Biochemist: The target is the autoproteolytic subunit of translesion error-prone DNA polymerase V: MATFSAFENPAQDFITSRIDLNELLAPNQNSIYYFKAAGECMIEGGISEGDLLVVDSSLNPEHGCIVIAVVEAEFIVRQLHLHPVVQLTPLNVKFKPIIIANEDTLDIFGVVTFIIKSAK

The starting minibinder is: GNVEYSEEDWREIEEAVEKLEKEVIRKLLEAGKVSEKAVKAIRNFLREILAYAKEKDDYDNIYVELPNGRSIPLKELIEELAKLQ

Computed backbone of the complex, before any changes:
């Protein structure tokens, strides 16, 4: 999670908004995909059933990123951990990580960059 | 409040956003602030978030959550885009 100190402006000043349209829209249109979140594996990371995930397949996934991975021909959402061992980690204590013994078998479709949610 | 959105209301919202999108994108292109590739991305993002809002039957409670944990309501995003005119 990015630091909040650079974005703390309680005065509701839309002119000083930290959102950049380029950040929302990624320069490479052909790499952006939209996925509906299912299940409870990421609820402690703020991703709930039915959320719309904005995914960029052109980004190089890094340690700590939320990713869409392909496991057993299924898309799943996990946090990527690269050390001390490579694993696909749920953000829910009720679920177990998937340990990737051979890094060459790690199949990442893309990185989750934004989440569209309903407060309803 | 508790406004129910009819099919005509959704059409009016979609048309207003489409017009705003065209005007904002045109100005940003003329100022050199976005590329033509970014134009397609902007249009697709707006289409997807409005489709999501329509699927939820709820324009007033849709928001974008950013990686830094900041949230931007859809209505405020549209208002911010309108200020770029």
């Amino acid at each position: 999670m990015a630091t909040f100190s650079a974005f703390e402006n309680p005065a509701q000043d839309f002119i000083t908004s930290r959102i950049d349209l380029n950040e929302l829209l990624a320069p490479n249109q052909n790499s952006i995909y939209y996925f509906k979140a299912a299940g409870e594996c990421m609820i402690e990371g703020g991703i709930s059933e039915g959320d719309l995930l904005v995914v960029d397949s052109s980004l190089n996934p890094e340690h700590g990123c939320i990713v869409i991975a392909v496991v057993e021909a299924e898309f799943i959402v996990r946090q990527l951990h690269l050390h001390p061992v490579v694993q696909l980690t749920p953000l829910n204590v009720k679920f177990k990580p998937i340990i990737i013994a051979n890094e060459d078998t790690l199949d990442i479709f893309g990185v989750v960059t934004f989440i569209i949610k309903s407060a309803k | 409040g508790n406004v129910e959105y009819s099919e005509e209301d959704w059409r009016e919202i979609e048309e207003a956003v489409e017009k705003l999108e065209k005007e904002v994108i045109r100005k940003l292109l003329e100022a050199g602030k976005v590329s033509e590739k970014a134009v397609k991305a902007i249009r697709n993002f707006l289409r997807e978030i409005l489709a999501y809002a329509k699927e939820k039957d709820d324009y007033d409670n849709i928001y974008v959550e950013l990686p830094n944990g900041r949230s931007i309501p859809l209505k405020e995003l549209i208002e911010e885009l309108a200020k770029l005119q």

Structural biologist: The structures and binding effects are all predicted, not measured, and may be mistaken.

Biochemist: The first step mutates the binder with Y52F+D57N. In helix 2, Y52 rests against target L52, I116 and K117 and hydrogen-bonds to the S118 backbone; loop residue D57 grazes target K120. Is this a predicted improvement?

Structural biologist: Yes, an improvement, so it becomes the parent. F52 keeps the packing without the hydrogen bond, suggesting the ring matters more than the hydroxyl. N57 makes no lasting contact.

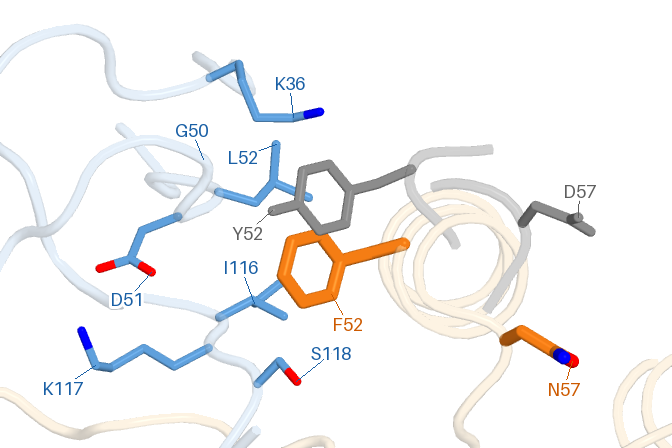
Y52F+D57N near target L52, I116 and S118, with old side chains gray, new ones orange and target residues blue. Each close-up shows one of several predicted models, with close polar atoms joined by dashes; only those that persist from model to model count as bonds in the text.

Biochemist: E76V+E79D changes two helix 3 residues without steady target contacts. Would you tag it better, worse or tie?

Structural biologist: A predicted tie, so the parent stays. V76 only brushes target I19 and D79 remains unengaged, probably adding too little to matter.

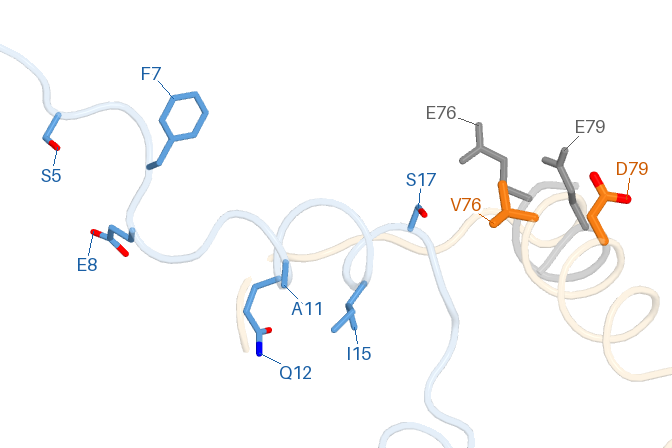
E76V+E79D with target F7, I15 and S17.

Biochemist: In K37S+R70G, helix 2's K37 leans on target Q29, while strand 2's R70 has no stable partner. Would binding suffer?

Structural biologist: No, it is predicted to improve, and both mutations carry forward. S37 hydrogen-bonds to the target Q29 backbone, and G70 skims target S17. The binder shifts, bringing its F45 against target V54 and its V64 against target I116. Smaller side chains may let it settle better.

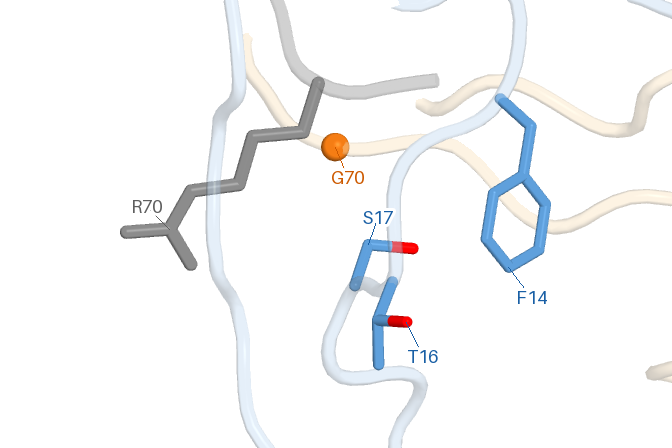
R70G beside target F14, T16 and S17.

Biochemist: Next is A38G+E65R. A38 lightly touches target L25 to P27; strand 1's E65 pairs backbones with target I115 and contacts K117. Does the variant bind more tightly?

Structural biologist: No, about as tightly in the prediction, so neither is kept. R65 gains a hydrogen bond to the target G46 backbone but sits near positive K117, possibly cancelling the benefit.

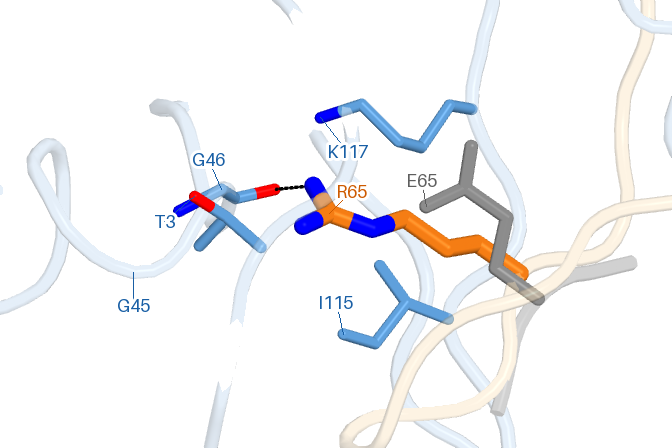
E65R near target G46, I115 and K117.

Biochemist: Consider I42W+E48W+D58Y+N61I. Helical I42 and E48 contact target L25 and Y34, respectively. In the loop, D58 salt-bridges target K120 and N61 pairs backbones with target A119. Is this stickier?

Structural biologist: No, it is predicted to be far less sticky, and is dropped. No reliable bound arrangement emerges, so crowding by the bulky rings is only a guess.

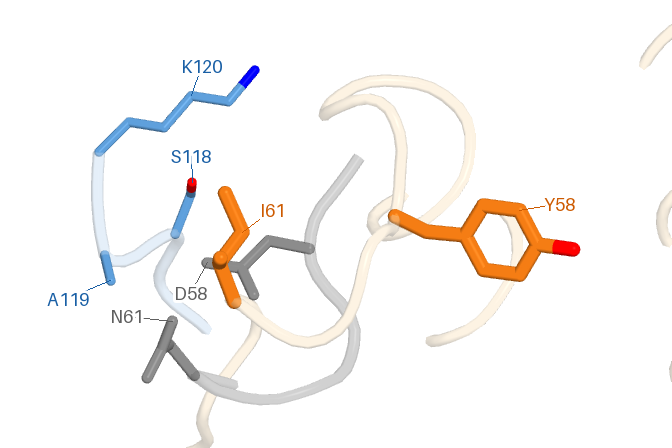
N61I+D58Y beside target S118, A119 and K120.

Biochemist: What would you expect from S37A+F52L? S37 bonds to the target Q29 backbone, and F52 covers target D51, L52, I116 and K117.

Structural biologist: Probably much weaker binding, so the parent stands. A37 loses that hydrogen bond, and the new leucine reaches only target I116. Either loss could be responsible.

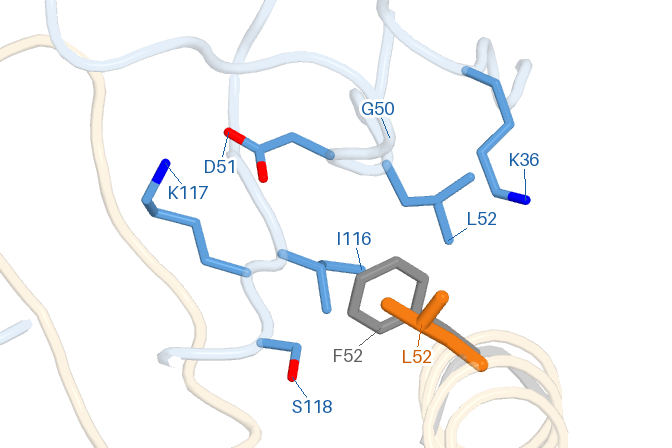
F52L among target D51, L52, I116 and K117.

Biochemist: Now V34I+Y63R+E65I+L66S. Loop residue V34 meets target L25. Along strand 1, Y63 and E65 pair backbones with target K117 and I115, and L66 lies against target F114. Does this improve on the parent?

Structural biologist: Yes, the modelled binding improves, making this the parent. The backbone pairing survives, and I65 adds packing against target I115, though I34 and S66 make only glancing contacts. Isoleucine's greasy, strand-favoring side chain may help, but its share isn't isolated.

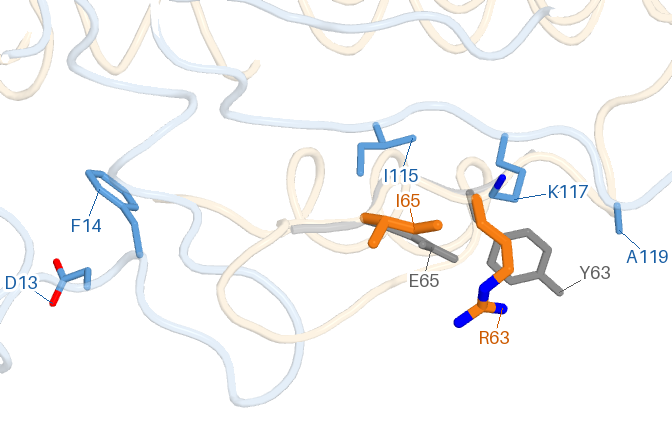
E65I+Y63R alongside target I115, K117 and A119.

Biochemist: Take I62K+I72T+E80Y+L84V. I62 sits against target S118, I72 against target R18 and I19, and L84 against target L25; E80 grazes target L21. Better, worse or tie?

Structural biologist: Far worse by prediction, so it is discarded. With no trustworthy placement, contacts can't explain it, although making two strand isoleucines polar could undermine hydrophobic packing.

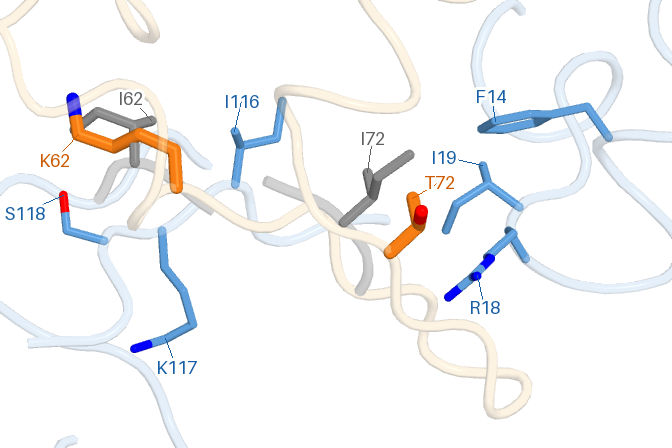
I72T+I62K near target R18, I19 and S118.

Biochemist: In F45L+I49V+R63F+I72A, helix 2's F45 contacts target L24 and V54, and I49 contacts target I116. R63 pairs with target K117, and I72 covers target R18 and I19. Would binding suffer?

Structural biologist: Yes, it is expected to suffer, and the parent remains. L45 packs against target Y34 instead of L24 and V54, while A72 hardly reaches target I19. V49 and F63 retain their partners, so shrinking positions 45 and 72 seems the likelier cost.

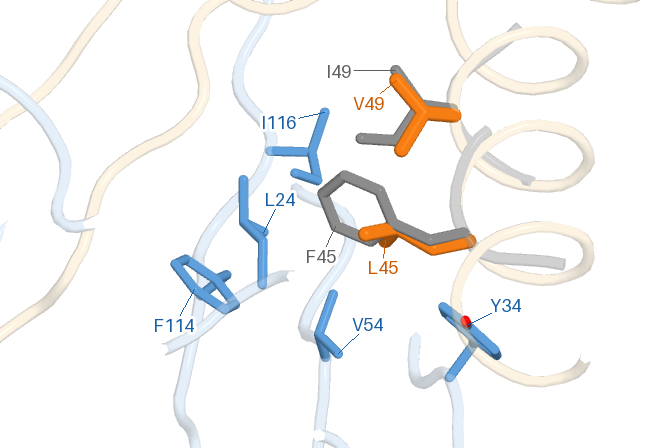
F45L+I49V facing target L24, Y34, V54 and I116.

Biochemist: What about I42M+F45M+A51V+I65R? I42 touches target L25, F45 target L24 and V54, and I65 target I115 and K117; A51 has no regular partner. Is binding tighter?

Structural biologist: No, computed binding is less tight, so none carries forward. M45 reaches more residues and R65 bonds to the target G45 and G46 backbones, but binder M42 and L84 no longer pack against target L25. Flexible methionines may fit this hydrophobic surface less firmly.

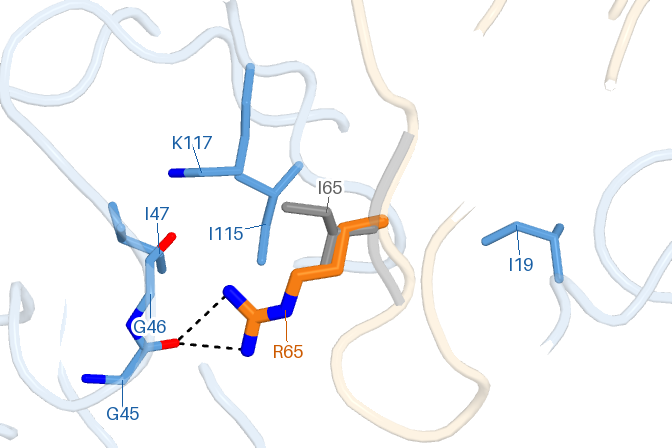
I65R near target G45, G46 and I115.

Biochemist: With I72E+L77F, I72 starts on target R18 and I19, and helix 3's L77 on target L24. Does the binder get stickier?

Structural biologist: No, less sticky as modelled, leaving the parent unchanged. F77 adds target I19 and L21, but E72 keeps only I19 and forms no salt bridge with target R18. A charge may sit poorly beside that nonpolar side chain.

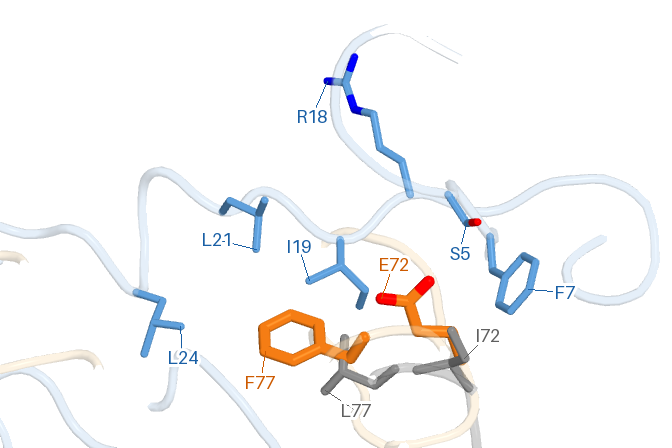
L77F+I72E with target R18, I19, L21 and L24.

Biochemist: What should F45Y+D58N do to binding? F45 rests on target L24 and V54; D58 hydrogen-bonds to target S118 and touches K120.

Structural biologist: Probably weaken it, by the prediction, so both are dropped. Y45 adds target P27 and Y34 to its packing, and N58 trades target K120 for a bond to the A119 backbone. The contacts don't settle why; burying a hydroxyl or removing a charge might cost something.

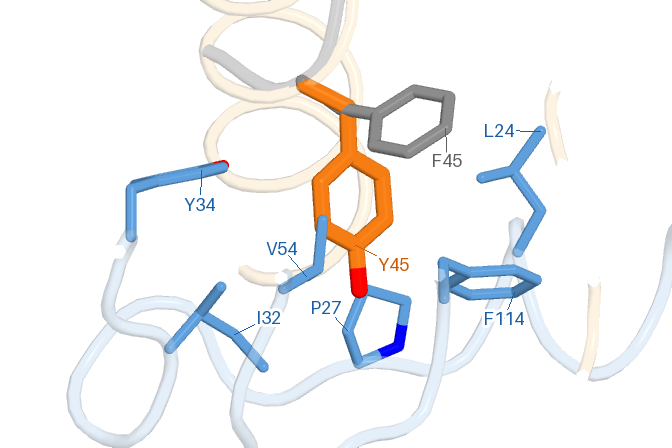
F45Y among target L24, P27, Y34 and V54.

Biochemist: Then I65R+S71N. I65 lies across target I115 and K117, and strand 2's S71 brushes target R18 and I19. Is that an improvement?

Structural biologist: No, it is predicted to be on par, and the parent stays. R65 bonds to the target G45 and G46 backbones but leaves K117, perhaps an even trade. N71 remains peripheral.

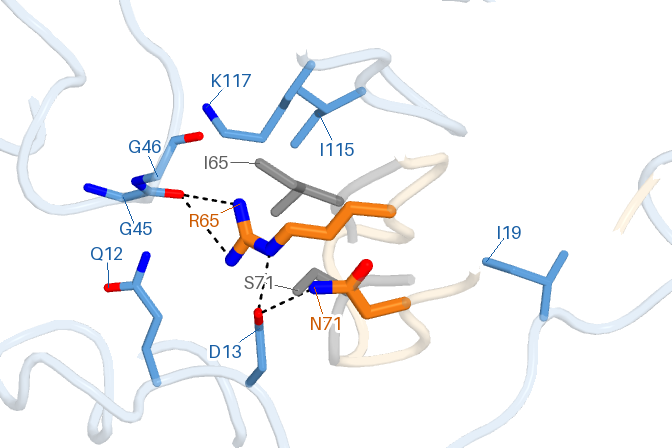
I65R+S71N with target I19, G45, G46 and I115.

Biochemist: For N44H+P67N, helical N44 skims target Y34, and loop residue P67 sits on target V112 and T113. Better, worse or tie?

Structural biologist: A computed tie, so neither is adopted. H44 settles against target Y34, and N67, having the amide hydrogen proline lacks, pairs backbones with target T113. Binder I65 loses its packing with target I115, which may offset those gains.

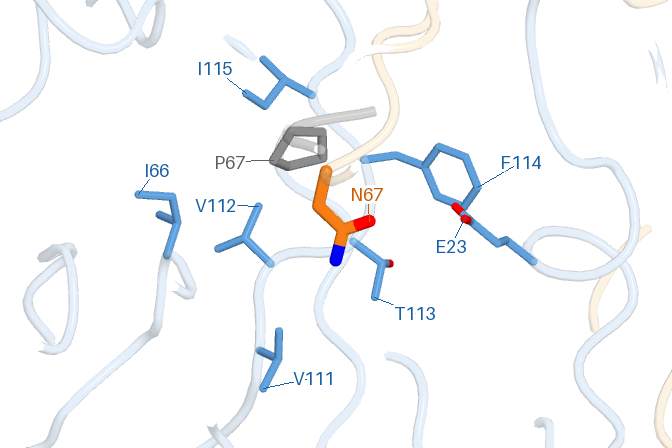
P67N beside target E23, V112 and T113.

Biochemist: In N44Q+N61G+I65R+P67R, N44 grazes target Y34, N61 and I65 pair with target A119 and I115, and P67 contacts target V112 and T113. Would binding suffer?

Structural biologist: No, it is expected to hold steady, and the parent is retained. G61 and R65 preserve the pairing, and R67 salt-bridges target E23. Binder L77 leaves target L24, possibly balancing the gain.

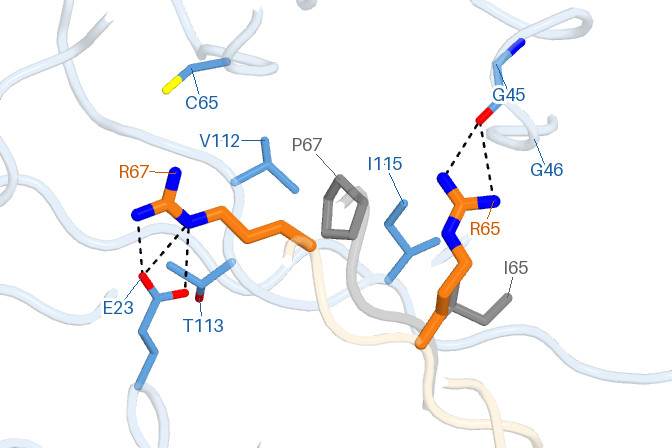
P67R+I65R near target E23, G45, T113 and I115.

Biochemist: Consider I34E+F52I+G70S+I72V. I34 and G70 make only faint contacts. F52 spans target L52 and I116 to S118, and I72 meets target R18 and I19. Does this bind more tightly?

Structural biologist: No, it is predicted to bind far less tightly, and is set aside. There is no dependable complex to inspect, though losing the ring at 52 is a plausible contributor.

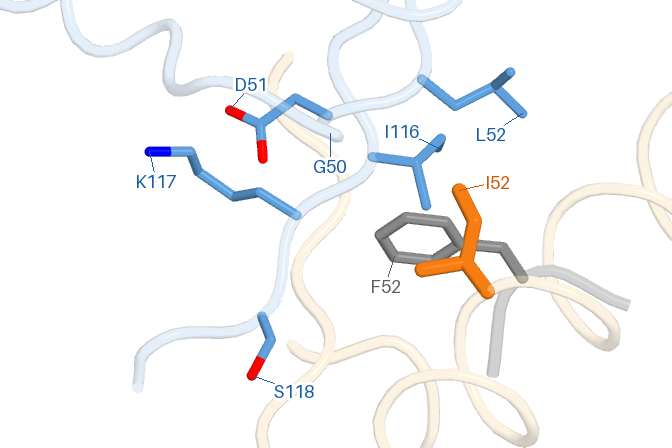
F52I near target L52, I116, K117 and S118.

Biochemist: Which design comes out best overall?

Structural biologist: The one carrying V34I+K37S+Y52F+D57N+Y63R+E65I+L66S+R70G, predicted to bind far better than the start, with a confidently modelled interface: GNVEYSEEDWREIEEAVEKLEKEVIRKLLEAGKISESAVKAIRNFLREILAFAKEKNDYDNIRVISPNGGSIPLKELIEELAKLQ

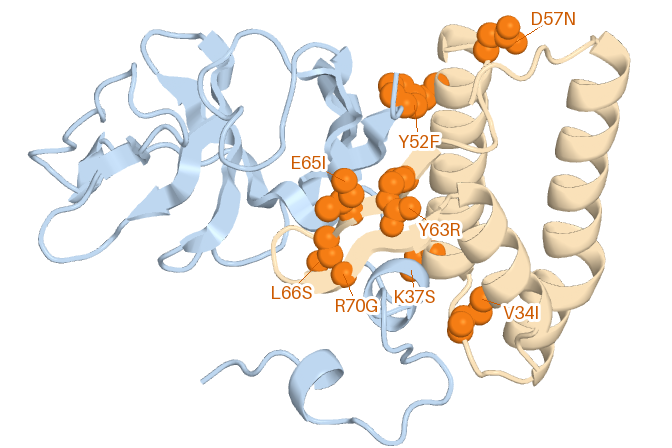
The final complex, with the target pale blue, the binder pale orange and side chains that differ from the start as orange spheres.

Biochemist: So what does this target want from a binder?

Structural biologist: The predictions favor a hydrophobic helix face beside a paired strand. Binder I42, F45, I49 and F52 cover target L24, L25, L52, V54 and I116, flanked by a salt bridge from binder E55 to target K36. Binder positions 61, 63 and 65 pair backbones with target A119, K117 and I115, which probably explains their tolerance of several side chains. Binder I72 covers target R18 and I19, and small residues seem to suit 37 and 70.

Because mutations always come in groups, individual preferences are inferences. Still, the predictions favor phenylalanine at 45 and 52 and isoleucine at 42 and 72. They argue against removing the ring at 52, shrinking or charging 72, or counting on extra polar contacts around 65 and 67 to strengthen binding.